# Substitutions at the interface of a minibinder with a DUF1320 protein

The starting design was an 86-residue minibinder that laid its third and fourth helices against a largely helical face of its target, a DUF1320 domain-containing protein from Gammaproteobacteria. All structures and binding outcomes described here were predicted by computer, not measured.

Target sequence: MMDYCTLDELTLSLPWQTLVWLSNEDATATTVNEAVVQEAIRHAQERIDAYLRGRYTLPLPEVPTVIHDVAVSITRYRLYARRPEGALPDA

Starting design: SKKLRRLRRKFSAYLERKLGSRNGRKKFKGVKDYDPEDVLLLAFEFLLDVIDEEDVDEEEAREIWKSVVREFAKYLKRRKKKKKKQ

The two are predicted to dock like this:
């Protein structure tokens, strides 16, 4: 399966504090839970791969920048969806 | 640009047809409720259709996707309001 998005790219696209919050259930957490984020990335890549496989021969010779954008968007949504609305700490 | 504006209108119409929000039936998988992730993936499918059918450069493709994500965010807000009313 091709890498459309990496943890490093995600950290460039989202504020670090947002990733810490989204990847942890404990409001006092100070680091990104990499296992949670990598699973969200893996899920997004599987979904993207399924749509691309119907149209193109995979793996792509090069991943277009817009596909990276799509992968980031899906990963972000999945991270948000795993948490209840309004669970972001006020402090 | 005029091209991006036209495609944004096409996307809005595409979503309305696929989601069938007025009746909410038989328009998408035969399921009444849509998982918002599935809506985002419909947006991805639209992007791929545009890339295949139009002469779109990388910058245009990225702008289209940004516009689509903005519409998805609005959909999420409306969906949450509907849940509260029920």
């Amino acid at each position: 399966m091709m890498d459309y998005c990496t943890l490093d790219e995600l950290t460039l696209s989202l504020p670090w504090q947002t990733l810490v919050w989204l990847s942890n259930e404990d409001a006092t957490a100070t680091t990104v839970n990499e296992a949670v984020v990598q699973e969200a990335i893996r899920h997004a890549q599987e979904r993207i791969d399924a749509y691309l496989r119907g149209r193109y021969t995979l793996p792509l010779p090069e991943v277009p920048t817009v596909i990276h954008d799509v992968a980031v968007s899906i990963t972000r949504y999945r991270l948000y969806a795993r948490r209840p609305e309004g669970a972001l700490p006020d402090a | 640009s005029k091209k991006l504006r036209r495609l944004r209108r096409k996307f809005s119409a595409y979503l309305e047809r696929k989601l069938g929000s007025r009746n909410g039936r038989k328009k998408f998988k035969g399921v009444k409720d849509y998982d918002p992730e599935d809506v985002l993936l419909l947006a991805f499918e639209f992007l791929l259709d545009v890339i295949d059918e139009e002469d779109v450069d990388e910058e245009e493709a990225r702008e289209i996707w940004k516009s689509v994500v903005r519409e998805f965010a609005k959909y999420l807000k409306r969906r949450k309001k509907k849940k509260k009313k029920q």

In helix 3, binder Leu40, Leu41, Phe44 and Leu48 covered a strip of target that included Tyr51, Leu52, Val70 and Ile74. Acidic binder residues flanked them: Glu37 and Asp38 paired with target Arg47, and Asp49 and Asp52 with target Arg55. Helix 4 ran from target Thr65 to Tyr77, with binder Trp65 midway. Each variant was built on and compared with the best design so far, termed the reference; substitutions always refer to the binder.

## The paired helices

In the p.Asp35Ser/p.Glu37Asp/p.Trp65Gln variant, predicted recognition of the target was far poorer than in the reference. No reliable complex emerged, so the new contacts were unknown. Loop residue Asp35 had only grazed the target, but Glu37 had bound target His43, Arg47 and Arg78, and Trp65 had covered target Asp69 and Val70 while hydrogen-bonding to Ser73. Shortening the acid or removing the indole could have been responsible.

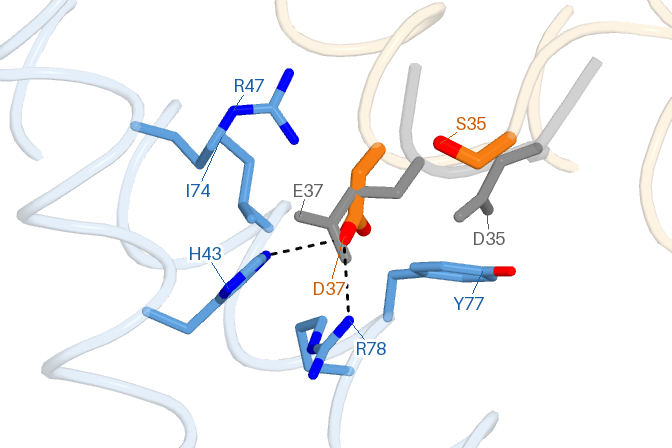
The p.Glu37Asp and p.Asp35Ser sites near target His43, Arg47, Tyr77 and Arg78, with old side chains gray, new ones orange and target residues blue. Dashes in these pictures mark polar contacts in a single prediction; some don't hold up in repeat predictions, and the text doesn't count them.

Carrying p.Asp38Asn/p.Phe44Gln/p.Arg62His, the binder was essentially unchanged in predicted binding. Asn38 and His62 replaced salt bridges to target Arg47 and Asp69 with hydrogen bonds. Gln44 still met target Ile67 and Val70 but left Ile48, Tyr51 and Leu52. Binder Leu41 spread onto target Ile48 and Ile74, perhaps compensating for the missing ring.

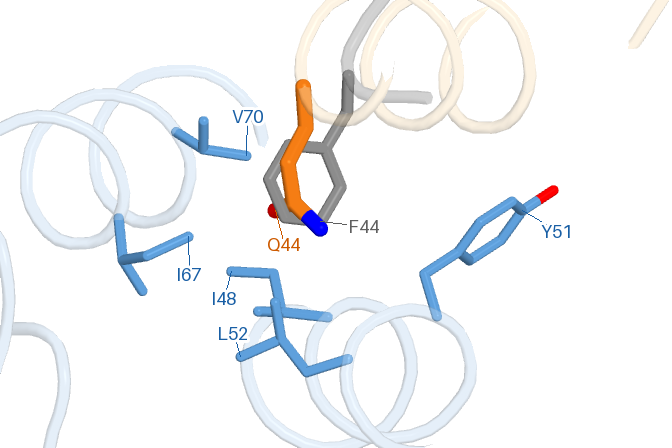
The p.Phe44Gln site among target Ile48, Tyr51, Leu52, Ile67 and Val70.

Relative to the reference, p.Ile51Val did not appreciably alter the modelled association. Ile51, in helix 3, had merely brushed target Tyr56 and Val66, and valine still brushed Tyr56, so the deleted carbon probably contributed little.

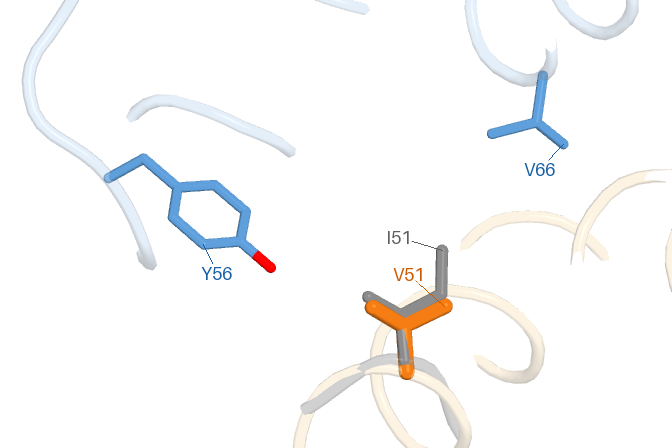
The p.Ile51Val site beside target Tyr56 and Val66.

In the p.Leu48Ile/p.Glu58Lys/p.Trp65Phe variant, computed recognition was much poorer, and the binder could not be placed with certainty. Leu48 had rested against target Tyr51, Leu52 and Arg55, and Glu58 had hydrogen-bonded to target Thr65. Phenylalanine kept position 65 aromatic but lacked the indole NH that could bond to target Ser73. The altered branching at 48 and charge reversal at 58 may also have contributed.

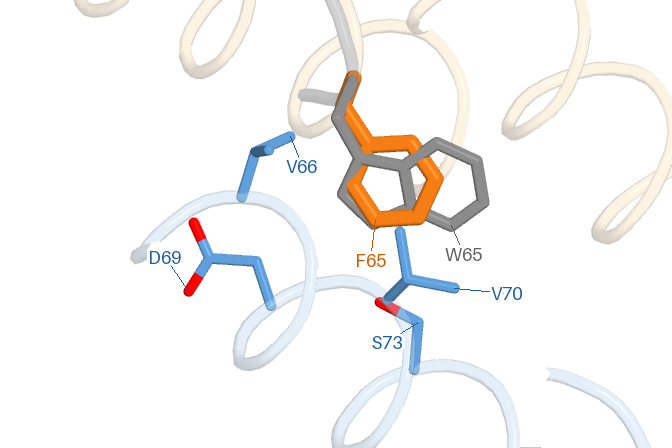
The p.Trp65Phe site facing target Val66, Asp69, Val70 and Ser73.

With p.Asp35Asn/p.Glu58Gln/p.Arg62His, predicted binding remained about level with the reference. Asn35 made no lasting contact, Gln58 lost the hydrogen bond to target Thr65, and His62 held target Asp69 through a hydrogen bond alone. These charges at the margins thus appeared dispensable.

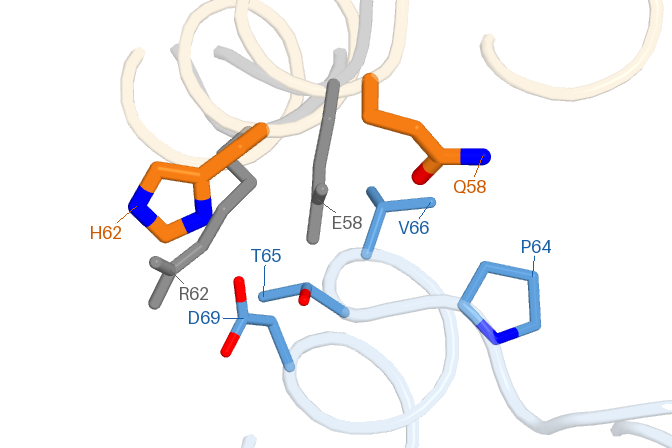
The p.Arg62His and p.Glu58Gln sites near target Pro64, Thr65, Val66 and Asp69.

Relative to the reference, p.Leu40Ile/p.Glu58Asn/p.Trp65Leu weakened the predicted association. Ile40 retained target Ile74 and added Ser73, while Asn58 only skimmed target Thr65. Leu65 stayed against target Asp69 and Val70 but lost Ser73 and its hydrogen bond. Since the Thr65 bond had seemed expendable, tryptophan loss was the likeliest cause, although it was not isolated.

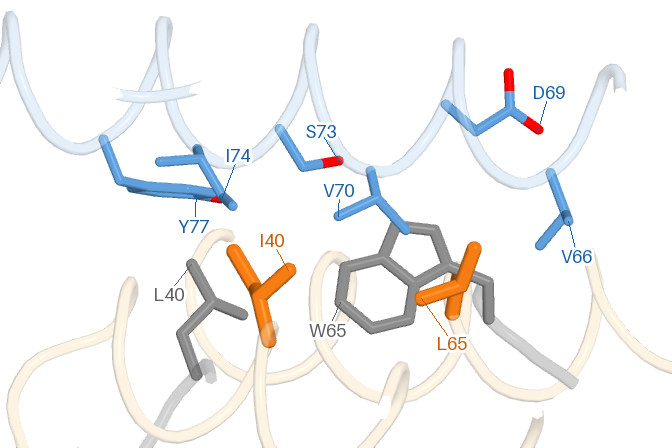
The p.Trp65Leu and p.Leu40Ile sites opposite target Asp69, Val70, Ser73 and Ile74.

## The flanks around target Tyr77 and Arg55

In the p.Ala73Glu variant, predicted recognition was improved over the reference. Ala73, in helix 4, had made no stable contact, whereas glutamate reached target Tyr77, lying against it and hydrogen-bonding to it. That tyrosine also gained binder Leu40 as a neighbour in place of Pro36 and Glu37. A longer, hydrogen-bond-accepting side chain apparently engaged surface that alanine could not. This variant became the reference.

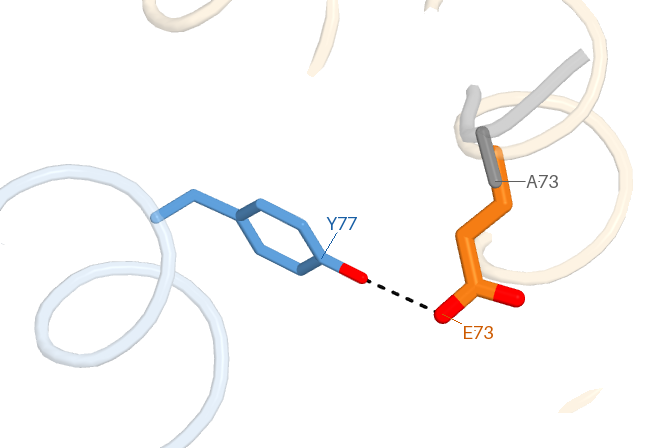
The p.Ala73Glu site beside target Tyr77.

Carrying p.Asp49Asn, the binder showed no real change in computed binding. The salt bridge to target Arg55 became a hydrogen bond, which may have sufficed because binder Asp52 still offered a countercharge.

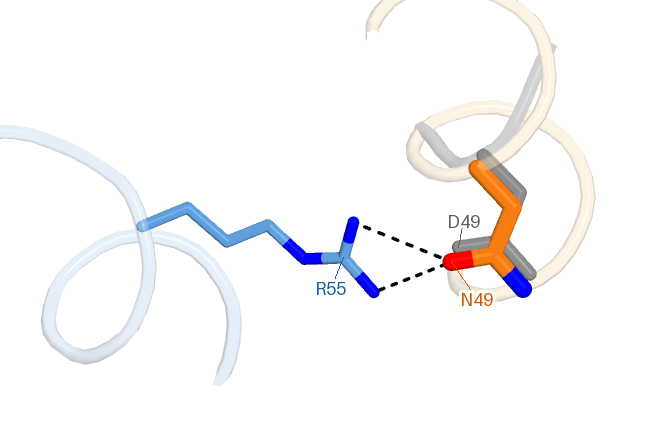
The p.Asp49Asn site beside target Arg55.

Against the reference, p.Glu45Lys/p.Leu47Ala/p.Ala61Val greatly weakened the modelled association. Lys45 still lay on target Tyr51 but brought a positive charge close to Arg55, making repulsion a plausible cause. Ala47 gave up faint contacts with target Val66 and Val70, and the bulkier Val61 remained against Val66. Binder Leu40 and Leu48 also lost some packing, so the blame could not be assigned to lysine alone.

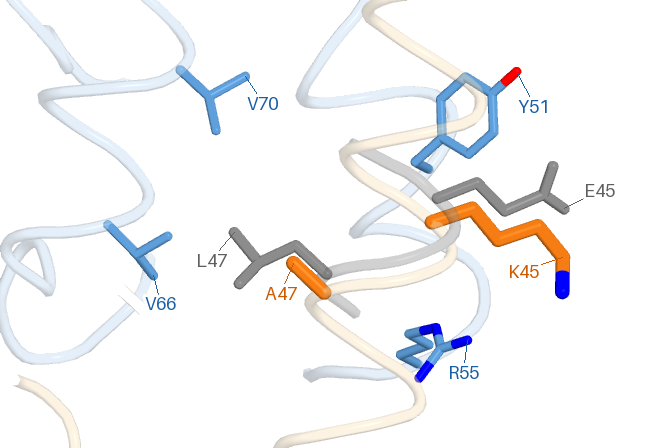
The p.Glu45Lys and p.Leu47Ala sites near target Tyr51, Arg55, Val66 and Val70.

In the p.Glu37Ala variant, predicted recognition roughly equalled that of the reference. Alanine forfeited the hydrogen bond to target His43 and the salt bridges to Arg47 and Arg78, and the contacts did not explain why this cost so little. The result made position 37 a less likely source of the first variant's decline.

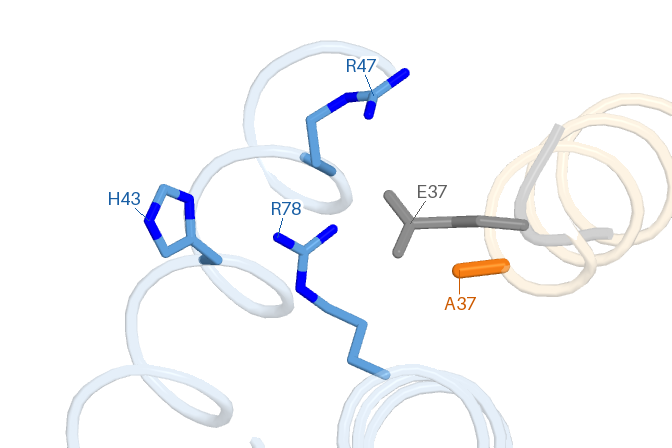
The p.Glu37Ala site facing target His43, Arg47 and Arg78.

With p.Leu76Tyr, the binder was effectively unchanged in expected binding. Both side chains lay against target Tyr77 from helix 4, and the added ring and hydroxyl found no further partner.

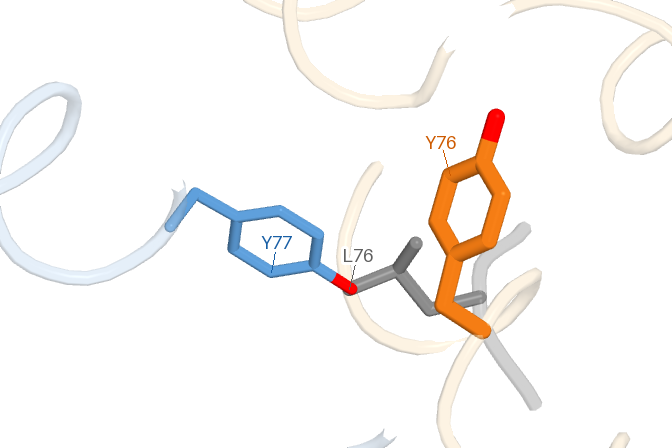
The p.Leu76Tyr site beside target Tyr77.

Relative to the reference, p.Glu45Tyr/p.Glu58Asp/p.Glu73Met weakened the computed association. Tyr45 kept target Tyr51 and added packing and a backbone hydrogen bond with Arg55, while Asp58 lost target Thr65. Met73 abandoned target Tyr77 for Pro89, and binder Leu40 also withdrew from Tyr77. The arrangement introduced by Glu73 was thus undone, which may have outweighed the new contacts.

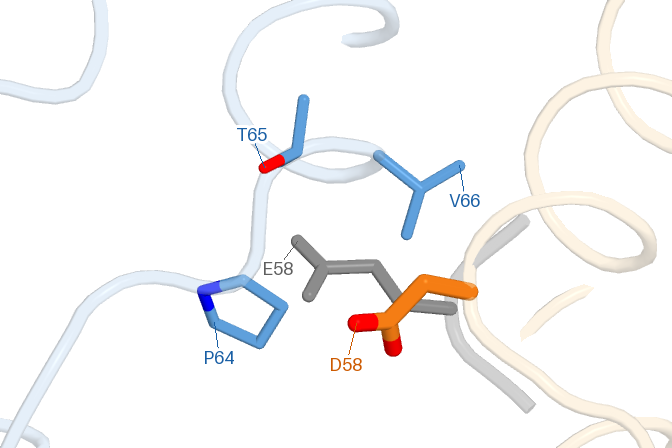
The p.Glu58Asp site near target Pro64, Thr65 and Val66.

## The rim and centre of the interface

In the p.Leu76Phe variant, modelled recognition was comparable to that of the reference. Unlike leucine, phenylalanine did not stay in contact with target Tyr77, suggesting that this peripheral packing mattered little.

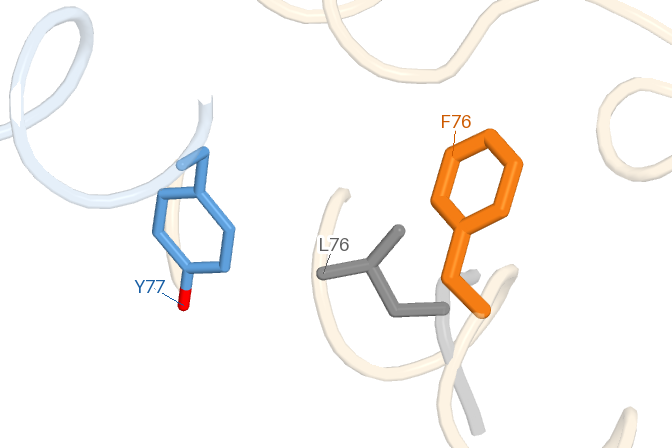
The p.Leu76Phe site near target Tyr77.

Carrying p.Glu58Asp alone, the binder was about unchanged in predicted binding. The shorter acid lost the hydrogen bonds to target Thr65 and only grazed it and Pro64. This tolerance pointed to position 45 or 73 as the source of the decline when p.Glu58Asp had accompanied substitutions there.

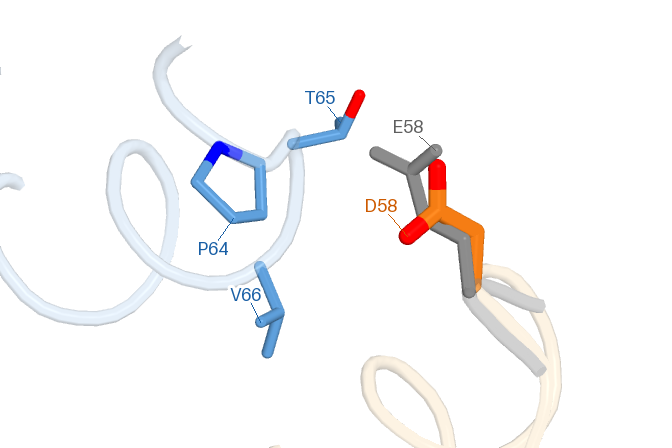
The lone p.Glu58Asp substitution beside target Pro64, Thr65 and Val66.

Relative to the reference, p.Glu37Pro left the predicted association much as it was. Proline exchanged the polar bonds to target His43, Arg47 and Arg78 for packing against Tyr77, Arg78 and Ala81. Its location near the start of helix 3, where proline is often accommodated, probably helped.

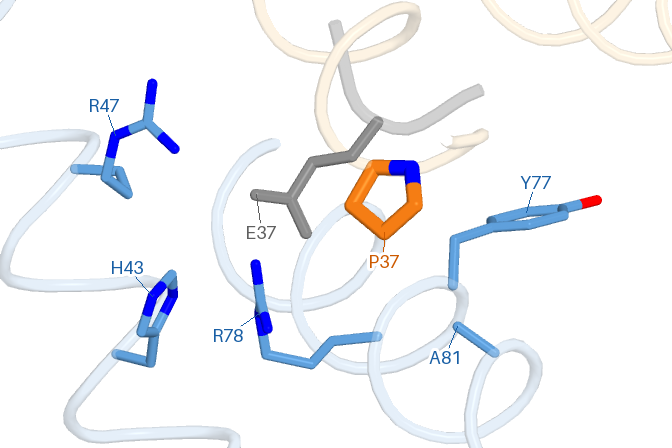
The p.Glu37Pro site among target His43, Arg47, Tyr77, Arg78 and Ala81.

In the p.Leu41Glu/p.Phe44Leu/p.Phe72Val variant, predicted recognition was improved over the reference. Glu41 left target Ile74 but preserved the packing against Arg47 and Tyr51, adding a salt bridge to the former and a hydrogen bond to the latter. Leu44 retained target Ile48, Tyr51 and Val70 while releasing Leu52 and Ile67, and Val72 still met target Tyr77. Binder Pro36 gained target Tyr77 and Leu88, whereas Glu73 lost its bond to Tyr77 and bonded to the backbone of target Ala91. Glutamate seemed well matched to its polar neighbours at position 41, but no substitution could be credited individually. All three were retained.

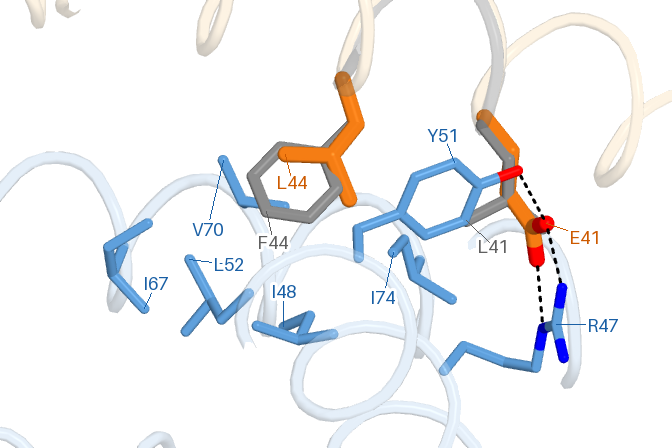
The p.Phe44Leu and p.Leu41Glu sites facing target Arg47, Ile48, Tyr51 and Val70.

## Requirements of the target surface

The best design combined p.Leu41Glu/p.Phe44Leu/p.Phe72Val/p.Ala73Glu. Its interface was modelled with confidence, and its predicted binding far exceeded that of the starting design.

Final design: SKKLRRLRRKFSAYLERKLGSRNGRKKFKGVKDYDPEDVLELALEFLLDVIDEEDVDEEEAREIWKSVVREVEKYLKRRKKKKKKQ

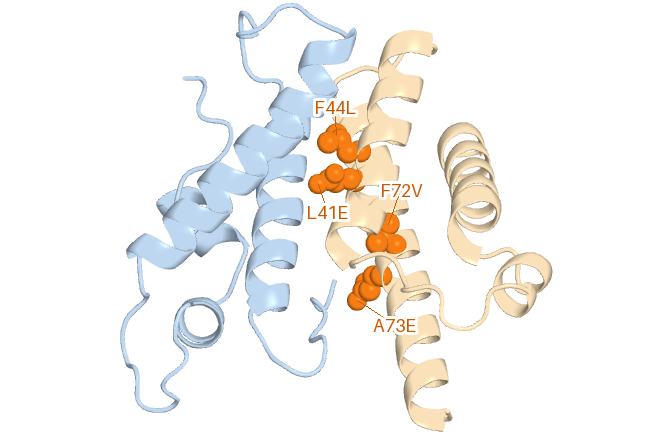
The final complex, with the target pale blue, the binder pale orange and side chains differing from the start as orange spheres.

The predictions favored a nonpolar core with acidic borders. Binder leucines at 40, 44 and 48 covered the strip from target Ile74 to Leu52, although position 44 did not need an aromatic ring. Tryptophan was preferred at binder position 65, over target Val70 and Ser73: every variant lacking it fared worse, though each had other substitutions too. Glutamate at binder position 73, within reach of target Tyr77 or Ala91, gave the only predicted gain traced to one substitution. Glutamate at binder position 41, against target Arg47 and Tyr51, was favored as part of a combination.

Binder positions 37, 49, 51, 58 and 76 tolerated the single substitutions tried, so a drawn hydrogen bond or salt bridge was not necessarily an important one. With the caveat that the evidence came from combined substitutions, the predictions argued against replacing binder Trp65 or Glu73, and against placing a positive charge beside target Arg55.